# Fitting a nanobody to a DUF2769 domain

A protein surface that mixes greasy side chains with charged groups and exposed backbone poses a double problem: a binder must cover the nonpolar parts while replacing the hydrogen bonds lost when water leaves the polar ones. The site studied here, on a DUF2769 domain-containing protein from Myxococcales, was such a mixture of helices and loops. Nothing was measured at the bench; all structures and outcomes came from a structure prediction model.

Target sequence: MAKVEFTLENIKRCQCGSCPVYLSSACAKGKNASIDWSSGKLPPAKVIEGIYCAEAVGKSRCDDLDSTLSCNCPTCPVWEECGLNETHYCIRGAAK

Starting nanobody: QVQLQESGGGLVQTGGSLRLSCKASGRTFSLAAMAWSRQAPGKQREFVASILLSFRVTYYSGSVKGRFTVSRDNAKETVYLQMNDLKPEDSAVYYCAAKDDFEDLFDLGNYDYWGRGTQVTVSS

Predicted structure:
Amino acid sequence: MAKVEFTLENIKRCQCGSCPVYLSSACAKGKNASIDWSSGKLPPAKVIEGIYCAEAVGKSRCDDLDSTLSCNCPTCPVWEECGLNETHYCIRGAAK
Amino acid sequence: QVQLQESGGGLVQTGGSLRLSCKASGRTFSLAAMAWSRQAPGKQREFVASILLSFRVTYYSGSVKGRFTVSRDNAKETVYLQMNDLKPEDSAVYYCAAKDDFEDLFDLGNYDYWGRGTQVTVSS
Repeated sequence: MAKVEFTLENIKRCQCGSCPVYLSSACAKGKNASIDWSSGKLPPAKVIEGIYCAEAVGKSRCDDLDSTLSCNCPTCPVWEECGLNETHYCIRGAAK
Repeated sequence: QVQLQESGGGLVQTGGSLRLSCKASGRTFSLAAMAWSRQAPGKQREFVASILLSFRVTYYSGSVKGRFTVSRDNAKETVYLQMNDLKPEDSAVYYCAAKDDFEDLFDLGNYDYWGRGTQVTVSS
């Protein structure tokens, strides 16, 4: 199982933005909308909502994620390439 | 190495609606953002709307905000522009654009891939 790196390439490939759990959260969507994406720089790990499997990011601080909804992790290329085997990192925290 | 194909343009009455589509093909997993622009005869090309393909973060020009909605499909291959409450000043050729990075999202000159455009005509 490989460590998930917090990089712009992995952000582009991340499937959390299509995930029912993420989409259920106004908090998470609002935080991502507040980021200055046009700078071209890696967003702050404490602010981004997504790529929660990366240790630098970890679980969301939003409290409105509906953990009963299905997780998209098994369809994610980052998840597959790193050999991850859990879901709902947004609530559980980063992969070990 | 991305190709973009717009569709959905046409003639519509003032107050009407149209939905444009832009299908991306080729190396689409490398794309960070897609945008819509438009150009009316004798005018400069203007930014209309954009979407970051991750997390569906959207941006709109002031002239279309509240009337137009940009969205995408789950596969990140097709972007849509829902145009409501159309006005004659919305008449233009609408172009789809895409880029590989998150830099300069509002500067159309920095978009790497462009479609051929689709005509939208709003009659009085």

Residues are numbered sequentially along each chain, not by an antibody convention. Every swap was made in the nanobody, and each trial was built on and compared with the current lead, initially the starting design.

## Trial 1. S54G/F55N/F102V/D104Q

In CDR2, Ser54 hydrogen-bonded to the backbone of target Ile11 and Lys12, and Phe55 lay among residues including Gly17, Tyr22 and Trp37. In CDR3, Phe102 covered target Leu8, Ile11, Lys12 and Trp37, while Asp104 paired backbones with Ser38. The variant ranked far worse and had no reliable pose. Losing both aromatic rings was a plausible cause, though no swap could be singled out.

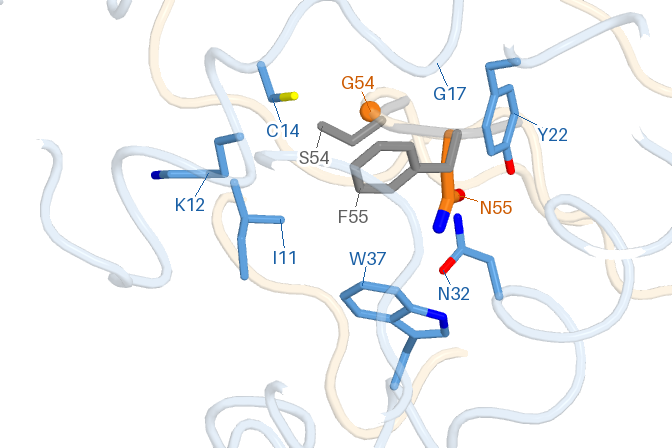
F55N and S54G, overlaid on the earlier pose near target Ile11, Lys12 and Trp37, with old side chains gray, new ones orange and target residues blue. Here and below, any dashes link polar atoms that lie close in one sampled model; the text follows the consensus of the predictions, so the two can differ.

## Trial 2. L52Y

Leu52 of CDR2 rested against target Trp37. Tyrosine was predicted to be tolerated, and the lead stood. It kept that packing and hydrogen-bonded to the backbone of Trp37 and Ser38, but framework Lys76 lost its bond to target Cys14, perhaps offsetting the gain.

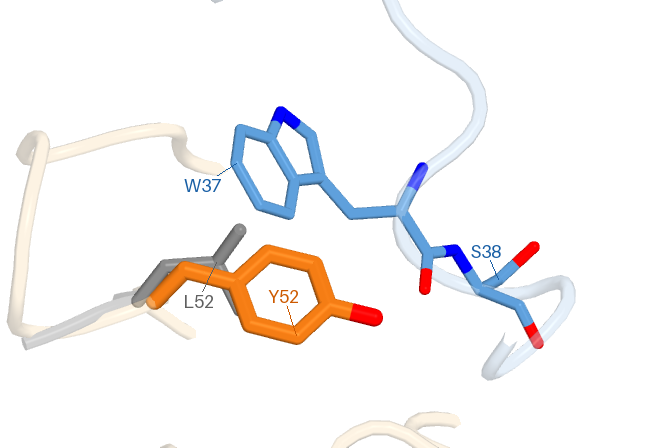
L52Y beside target Trp37 and Ser38.

## Trial 3. F55Y/R56T/Y59F/D100V

Alongside the swap at the extensively packed Phe55, this trial altered Arg56, bonded to the target's Gly17 backbone; Tyr59, which grazed Ile35 and Trp37; and Asp100, whose backbone bonded to Lys12. The combination was expected to hurt. With no trustworthy pose, the cause stayed unresolved.

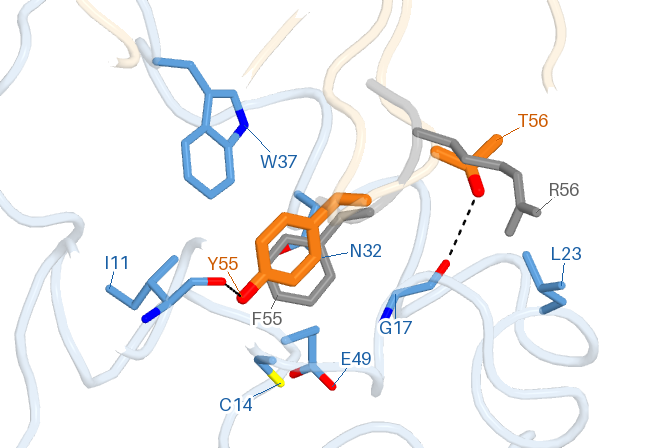
F55Y and R56T near target Gly17, Leu23 and Trp37.

## Trial 4. D104Q

Asp104 held target Ser38 through a bond between backbones. With glutamine, the modelled interaction was essentially unchanged, and the lead was retained. The bond survived, suggesting that the negative charge was dispensable.

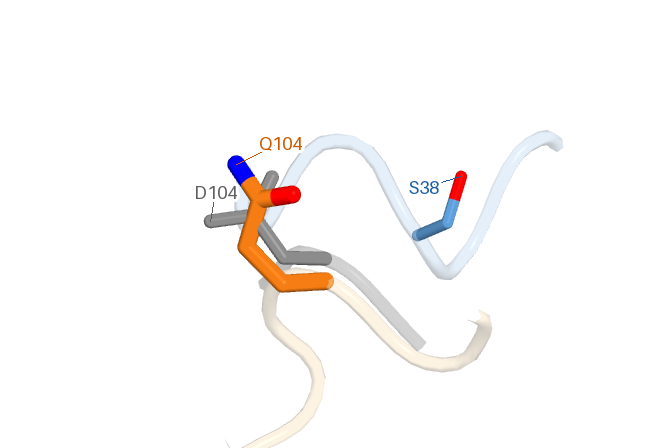
D104Q beside target Ser38.

## Trial 5. S54Q/F55Y/D101E/E103I

Ser54 and Phe55 still had their starting contacts, around target Ile11, Lys12 and Trp37. In CDR3, Asp101 had no lasting partner and Glu103 lay against target Gly40. This variant ranked better and became the current lead.

Gln54 now bonded to target Ser18. Tyr55 packed against Ile11, Gly17 and Trp37, bonded to the Ile11 backbone, and reached Tyr22 with its own backbone. Ile103 stayed on Gly40, and Glu101 remained unengaged. The backbones of nanobody Phe102, Asp104 and Leu105 gained bonds to target Gly40 or Ser38, while Arg56, Arg72 and Lys76 lost their hydrogen bonds. Firmer CDR3 anchoring may have helped, but the credit belonged to the set.

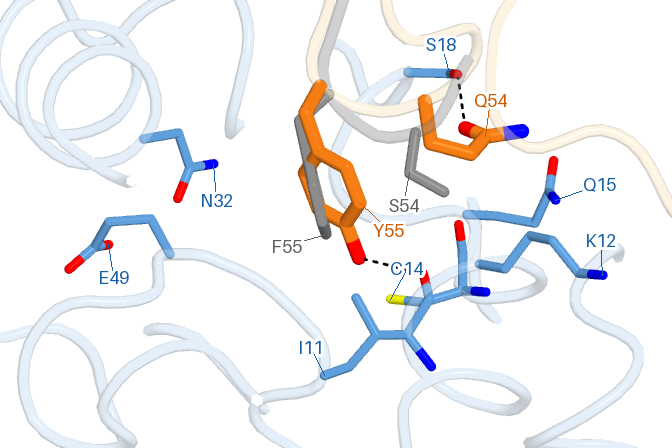
F55Y and S54Q near target Ile11, Lys12 and Ser18.

## Trial 6. Y59P

Tyr59 of CDR2 only brushed target Ile35 and Trp37. Proline was predicted to be severely damaging, and no dependable pose emerged. Lacking an amide hydrogen and restricting the backbone, it may have distorted the strand supporting the loop.

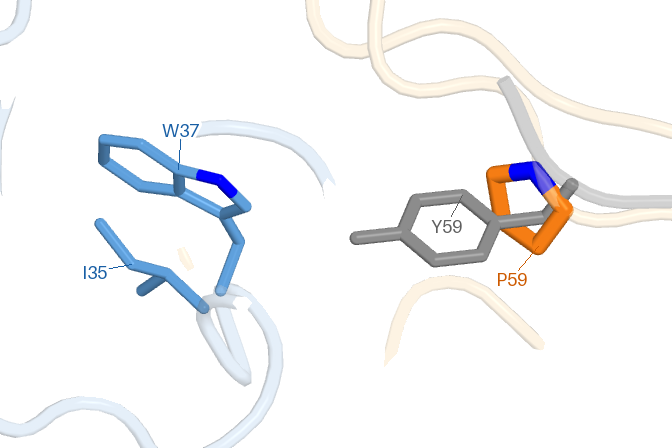
Y59P near target Ile35 and Trp37.

## Trial 7. L105I

Leu105 of CDR3 leaned on target Trp37 and Ser38 and bonded to the latter through its backbone. The modelled interaction got weaker with isoleucine. Ile105 touched only Ser38, and the hydrogen bonds gained by Phe102, Asp104 and Leu105 in trial 5 disappeared. Branching nearer the backbone may have unsettled the loop in this design.

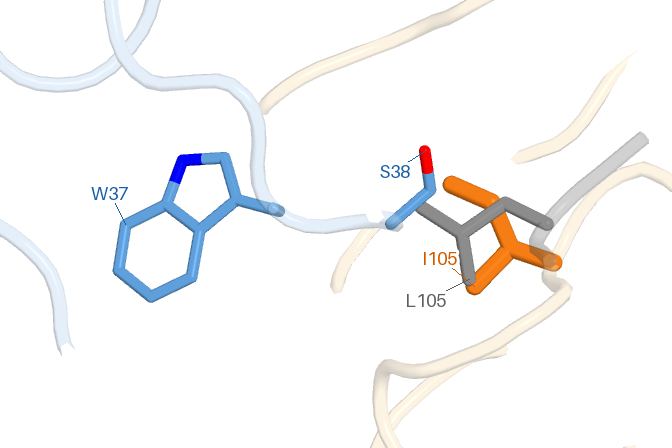
L105I beside target Trp37 and Ser38.

## Trial 8. L52I

Leu52 still had target Trp37 as its partner. Isoleucine was predicted to be advantageous and was carried into the new lead. It touched the same tryptophan, so the contacts offered no explanation; its β-branched shape may have fitted the ring or steadied the strand better.

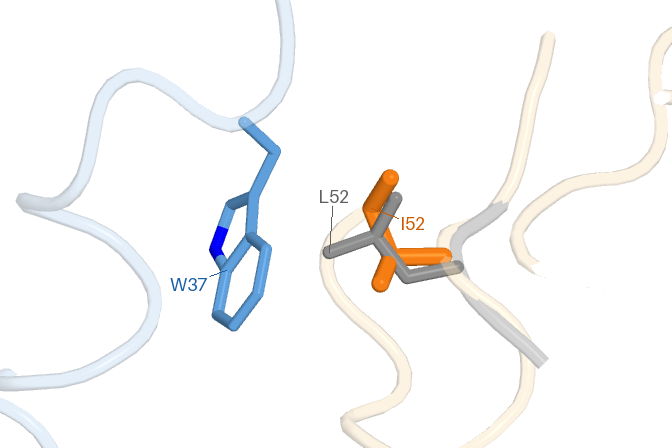
L52I against target Trp37.

## Trial 9. R56G

Arg56 of CDR2 now lay against target Leu23. The swap to glycine was expected to help, and the variant took over as the current lead. Gly56 made no persistent contact, but framework Arg72 gained a bond to the target's Gly17 backbone. Glycine may have eased the turn or cleared room for that arginine.

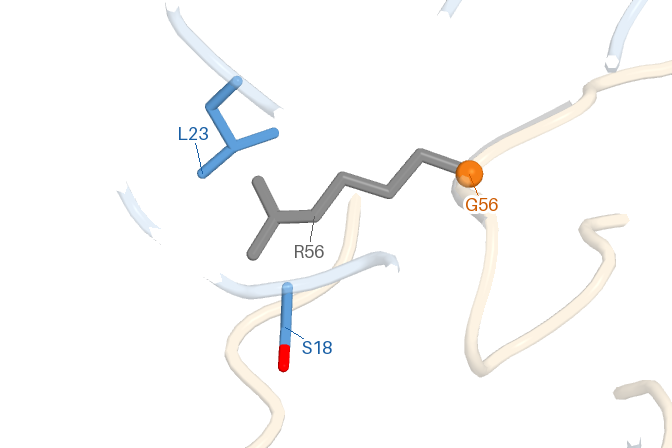
R56G near target Ser18 and Leu23.

## Trial 10. L105I

This swap was revisited in the updated lead, where Leu105 still contacted target Trp37 and Ser38. It ranked about the same and was not adopted. Ile105 again missed Trp37, but this time the backbone bonds held, and nanobody Arg72 gained contact with target Ser18. The swap's cost apparently depended on its surroundings.

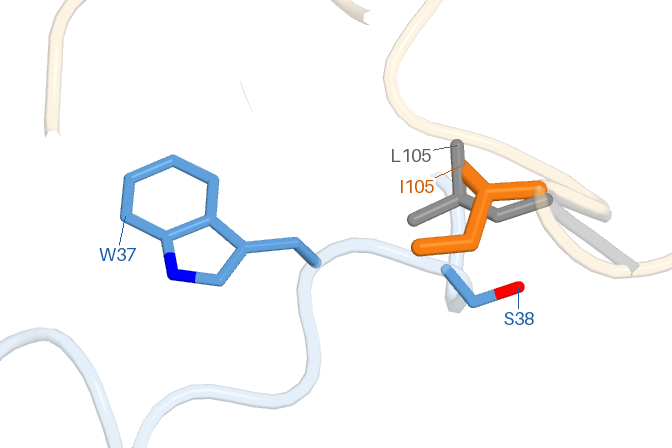
L105I in the updated lead, beside target Trp37 and Ser38.

## Trial 11. I52N

Ile52 presented hydrocarbon to target Trp37. With asparagine, the modelled interaction became much weaker. Asn52 still touched the ring, but nanobody Tyr55 lost its hold on target Ile11 and Gln54 engaged Lys12. A small polar amide was probably a poor cover for the indole.

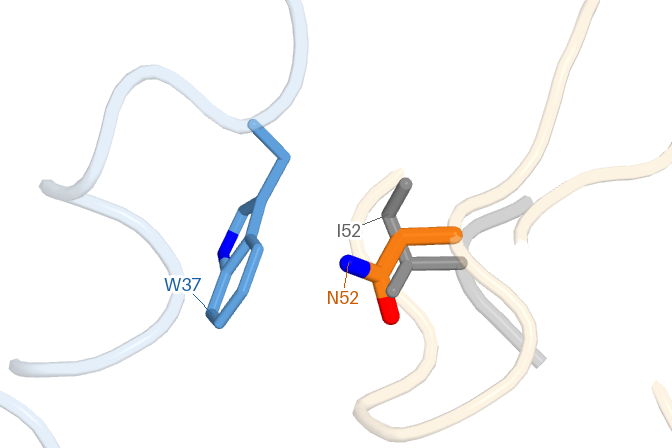
I52N against target Trp37.

## Trial 12. Y59K

Tyr59 remained at the fringe of target Ile35 and Trp37. Lysine ranked worse and found no stable partner. Together with the proline result, this hinted that the ring supported CDR2 more than its faint contacts implied.

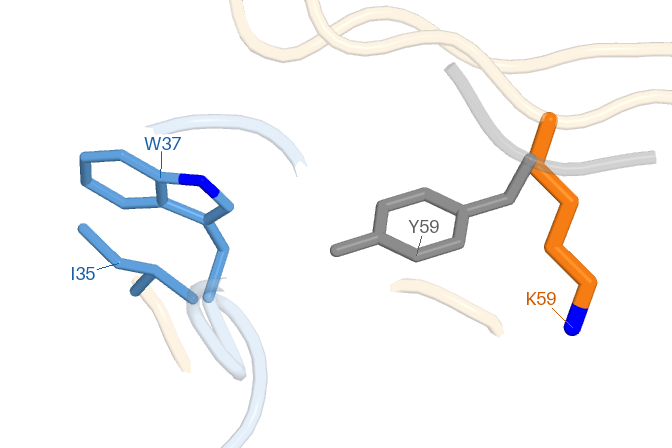
Y59K near target Ile35 and Trp37.

## Trial 13. D104L

The backbone of Asp104 was hydrogen-bonded to target Ser38. Leucine was expected to hurt badly, leaving no credible pose. Since glutamine had been tolerated, albeit in the starting design, the position seemed to need polarity rather than charge.

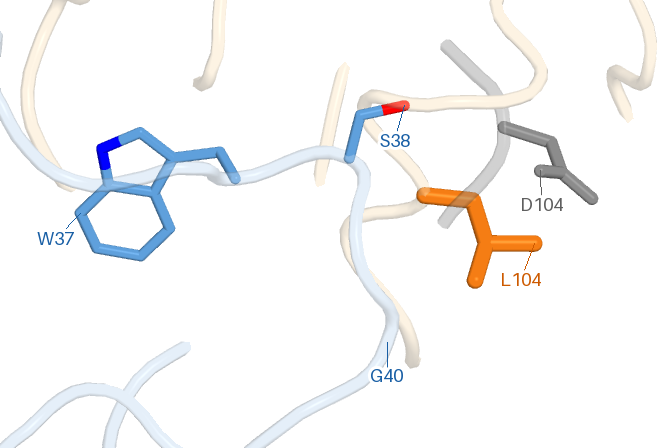
D104L, overlaid on the earlier pose near target Trp37, Ser38 and Gly40.

## Trial 14. S30T/Q54R/F102Y/I103G

The backbone of Ser30 in CDR1 bonded to target Lys12, and Gln54 now bonded to Gln15 and Gly17. Phe102 covered target Ile11, Lys12 and Trp37, and both it and Ile103 met Gly40. The swaps were jointly predicted to be damaging. Thr30 kept its bond, Arg54 turned to Lys12, Tyr102 lost Ile11 and Gly40 while reaching Leu8, and Gly103 paired backbones with Trp37. Nanobody Asp104 and Leu105 shed bonds to Ser38, so a loosened CDR3 was one possible cause.

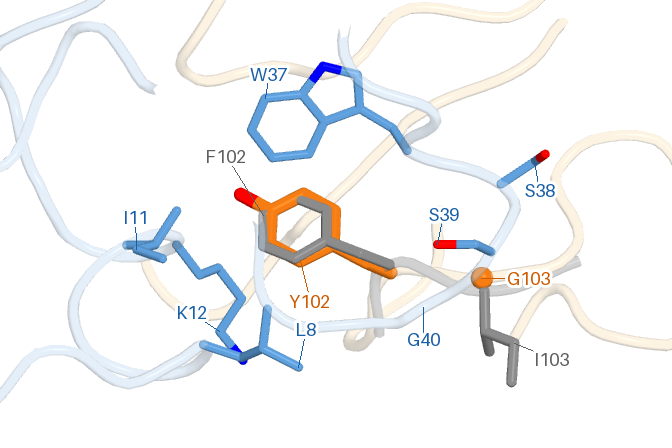
F102Y and I103G near target Lys12, Trp37 and Gly40.

## Trial 15. V57S

Val57 of CDR2 nestled against target Asn32, Ala33 and Trp37. Serine ranked much worse. It hydrogen-bonded to Trp37 and the backbone of Asn32 and Ile35, while nanobody Phe102 and Asp104 lost their backbone pairings with the target. The new bonds apparently could not repay the lost nonpolar packing.

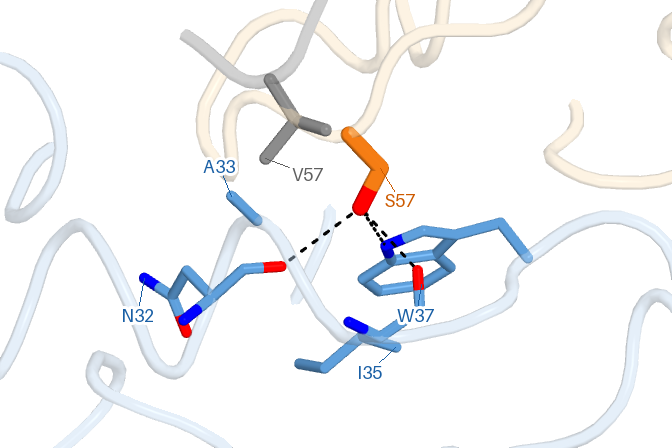
V57S among target Asn32, Ala33, Ile35 and Trp37.

## Trial 16. F29Y/I52L/Q54Y/V57I

Phe29 of CDR1 touched target Pro77, Ile52 and Val57 met Trp37, and Gln54 bonded to Gln15 and Gly17. The modelled interaction weakened sharply, and the pose became uncertain. Larger side chains may have crowded CDR2, but their effects were not separated.

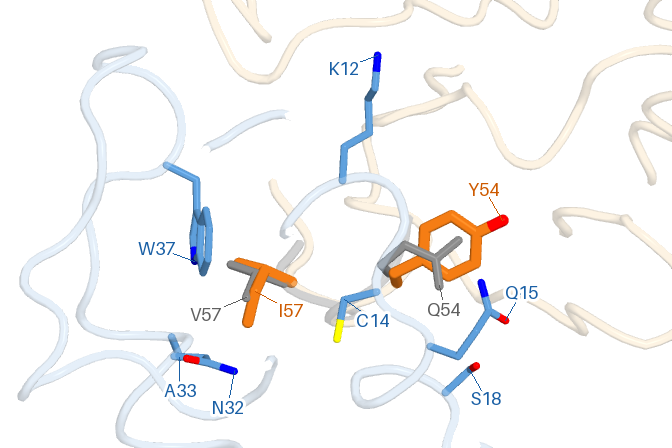
Q54Y and V57I near target Gln15, Asn32 and Trp37.

## Trial 17. L31Y/D100L/L105R/F106Y

Leu31 skimmed target Lys12, to which the Asp100 backbone bonded; Leu105 lay on Trp37 and Ser38, and Phe106 just reached Ser38. This set was predicted to be highly damaging. No convincing pose remained to show why.

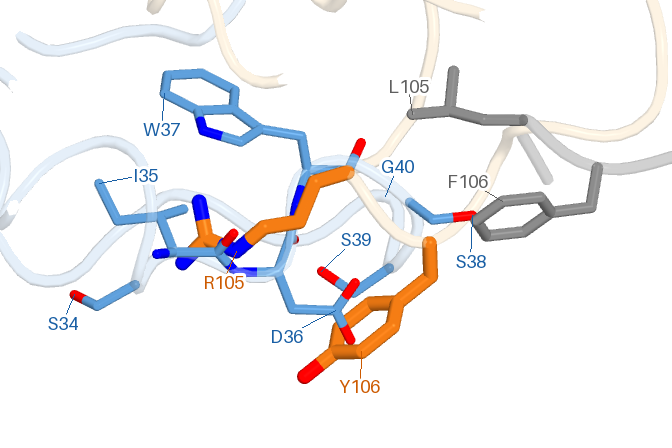
F106Y and L105R, overlaid on the earlier pose near target Trp37 and Ser38.

## Trial 18. S30E

Ser30 reached target Lys12 through its backbone. Glutamate was expected neither to help nor to hurt, and was not kept. The backbone bond persisted, no salt bridge to the lysine appeared, and nanobody Phe29 lost target Pro77. The side chain seemed to matter little.

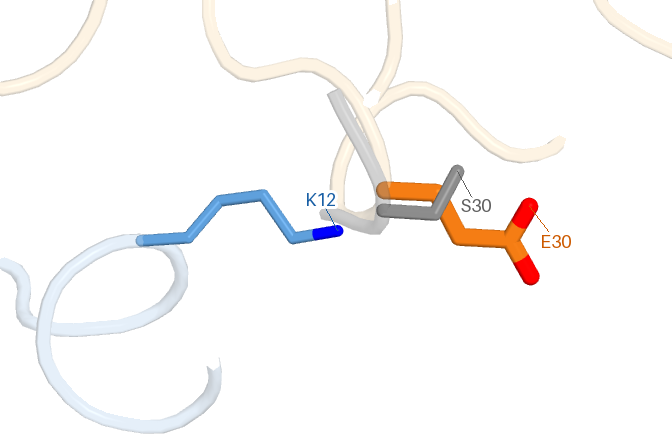
S30E beside target Lys12.

## Trial 19. I52L

This swap restored the original residue where Ile52 met target Trp37. It ranked worse. Leucine still touched the ring, and nanobody Arg72 gained contact with target Ser18. Neither explained the decline, but it agreed with trial 8.

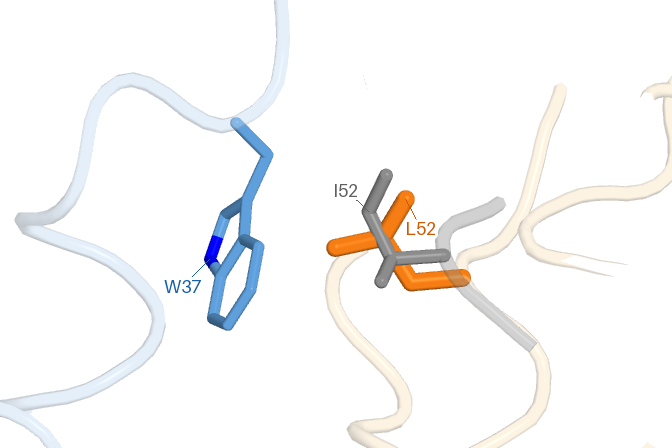
I52L against target Trp37.

## What the predictions favor

The best design was the lead from trial 9, carrying L52I/S54Q/F55Y/R56G/D101E/E103I. It ranked far better than the start, with a confidently predicted interface.

Final nanobody: QVQLQESGGGLVQTGGSLRLSCKASGRTFSLAAMAWSRQAPGKQREFVASIILQYGVTYYSGSVKGRFTVSRDNAKETVYLQMNDLKPEDSAVYYCAAKDEFIDLFDLGNYDYWGRGTQVTVSS

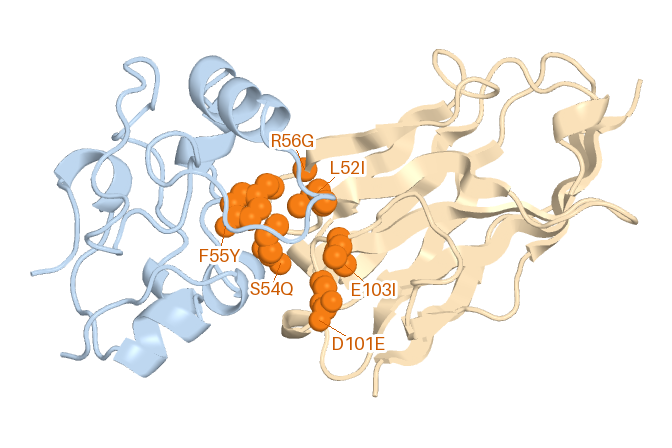
The final complex, with the target pale blue, the nanobody pale orange and side chains that differ from the start as orange spheres.

The predictions favored nonpolar cover for target Trp37, supplied by nanobody Ile52, Tyr55, Val57, Phe102 and Leu105. Isoleucine suited position 52 best, and valine was clearly preferred to serine at 57. Rings at 55 and 102 also covered target Ile11, though neither position was tested alone.

Hydrogen bonds surrounded this core. The nanobody backbone held target Lys12 from positions 30 and 100, and Ser38 and Gly40 from 102, 104 and 105, while Gln54 and Arg72 engaged the loop around Gly17. The predictions also favored glycine over arginine at 56, tyrosine at 59 and a polar side chain at 104. They argued against small polar residues at 52 or 57, proline or lysine at 59, leucine at 104, and trading packing on Trp37 for extra hydrogen bonds.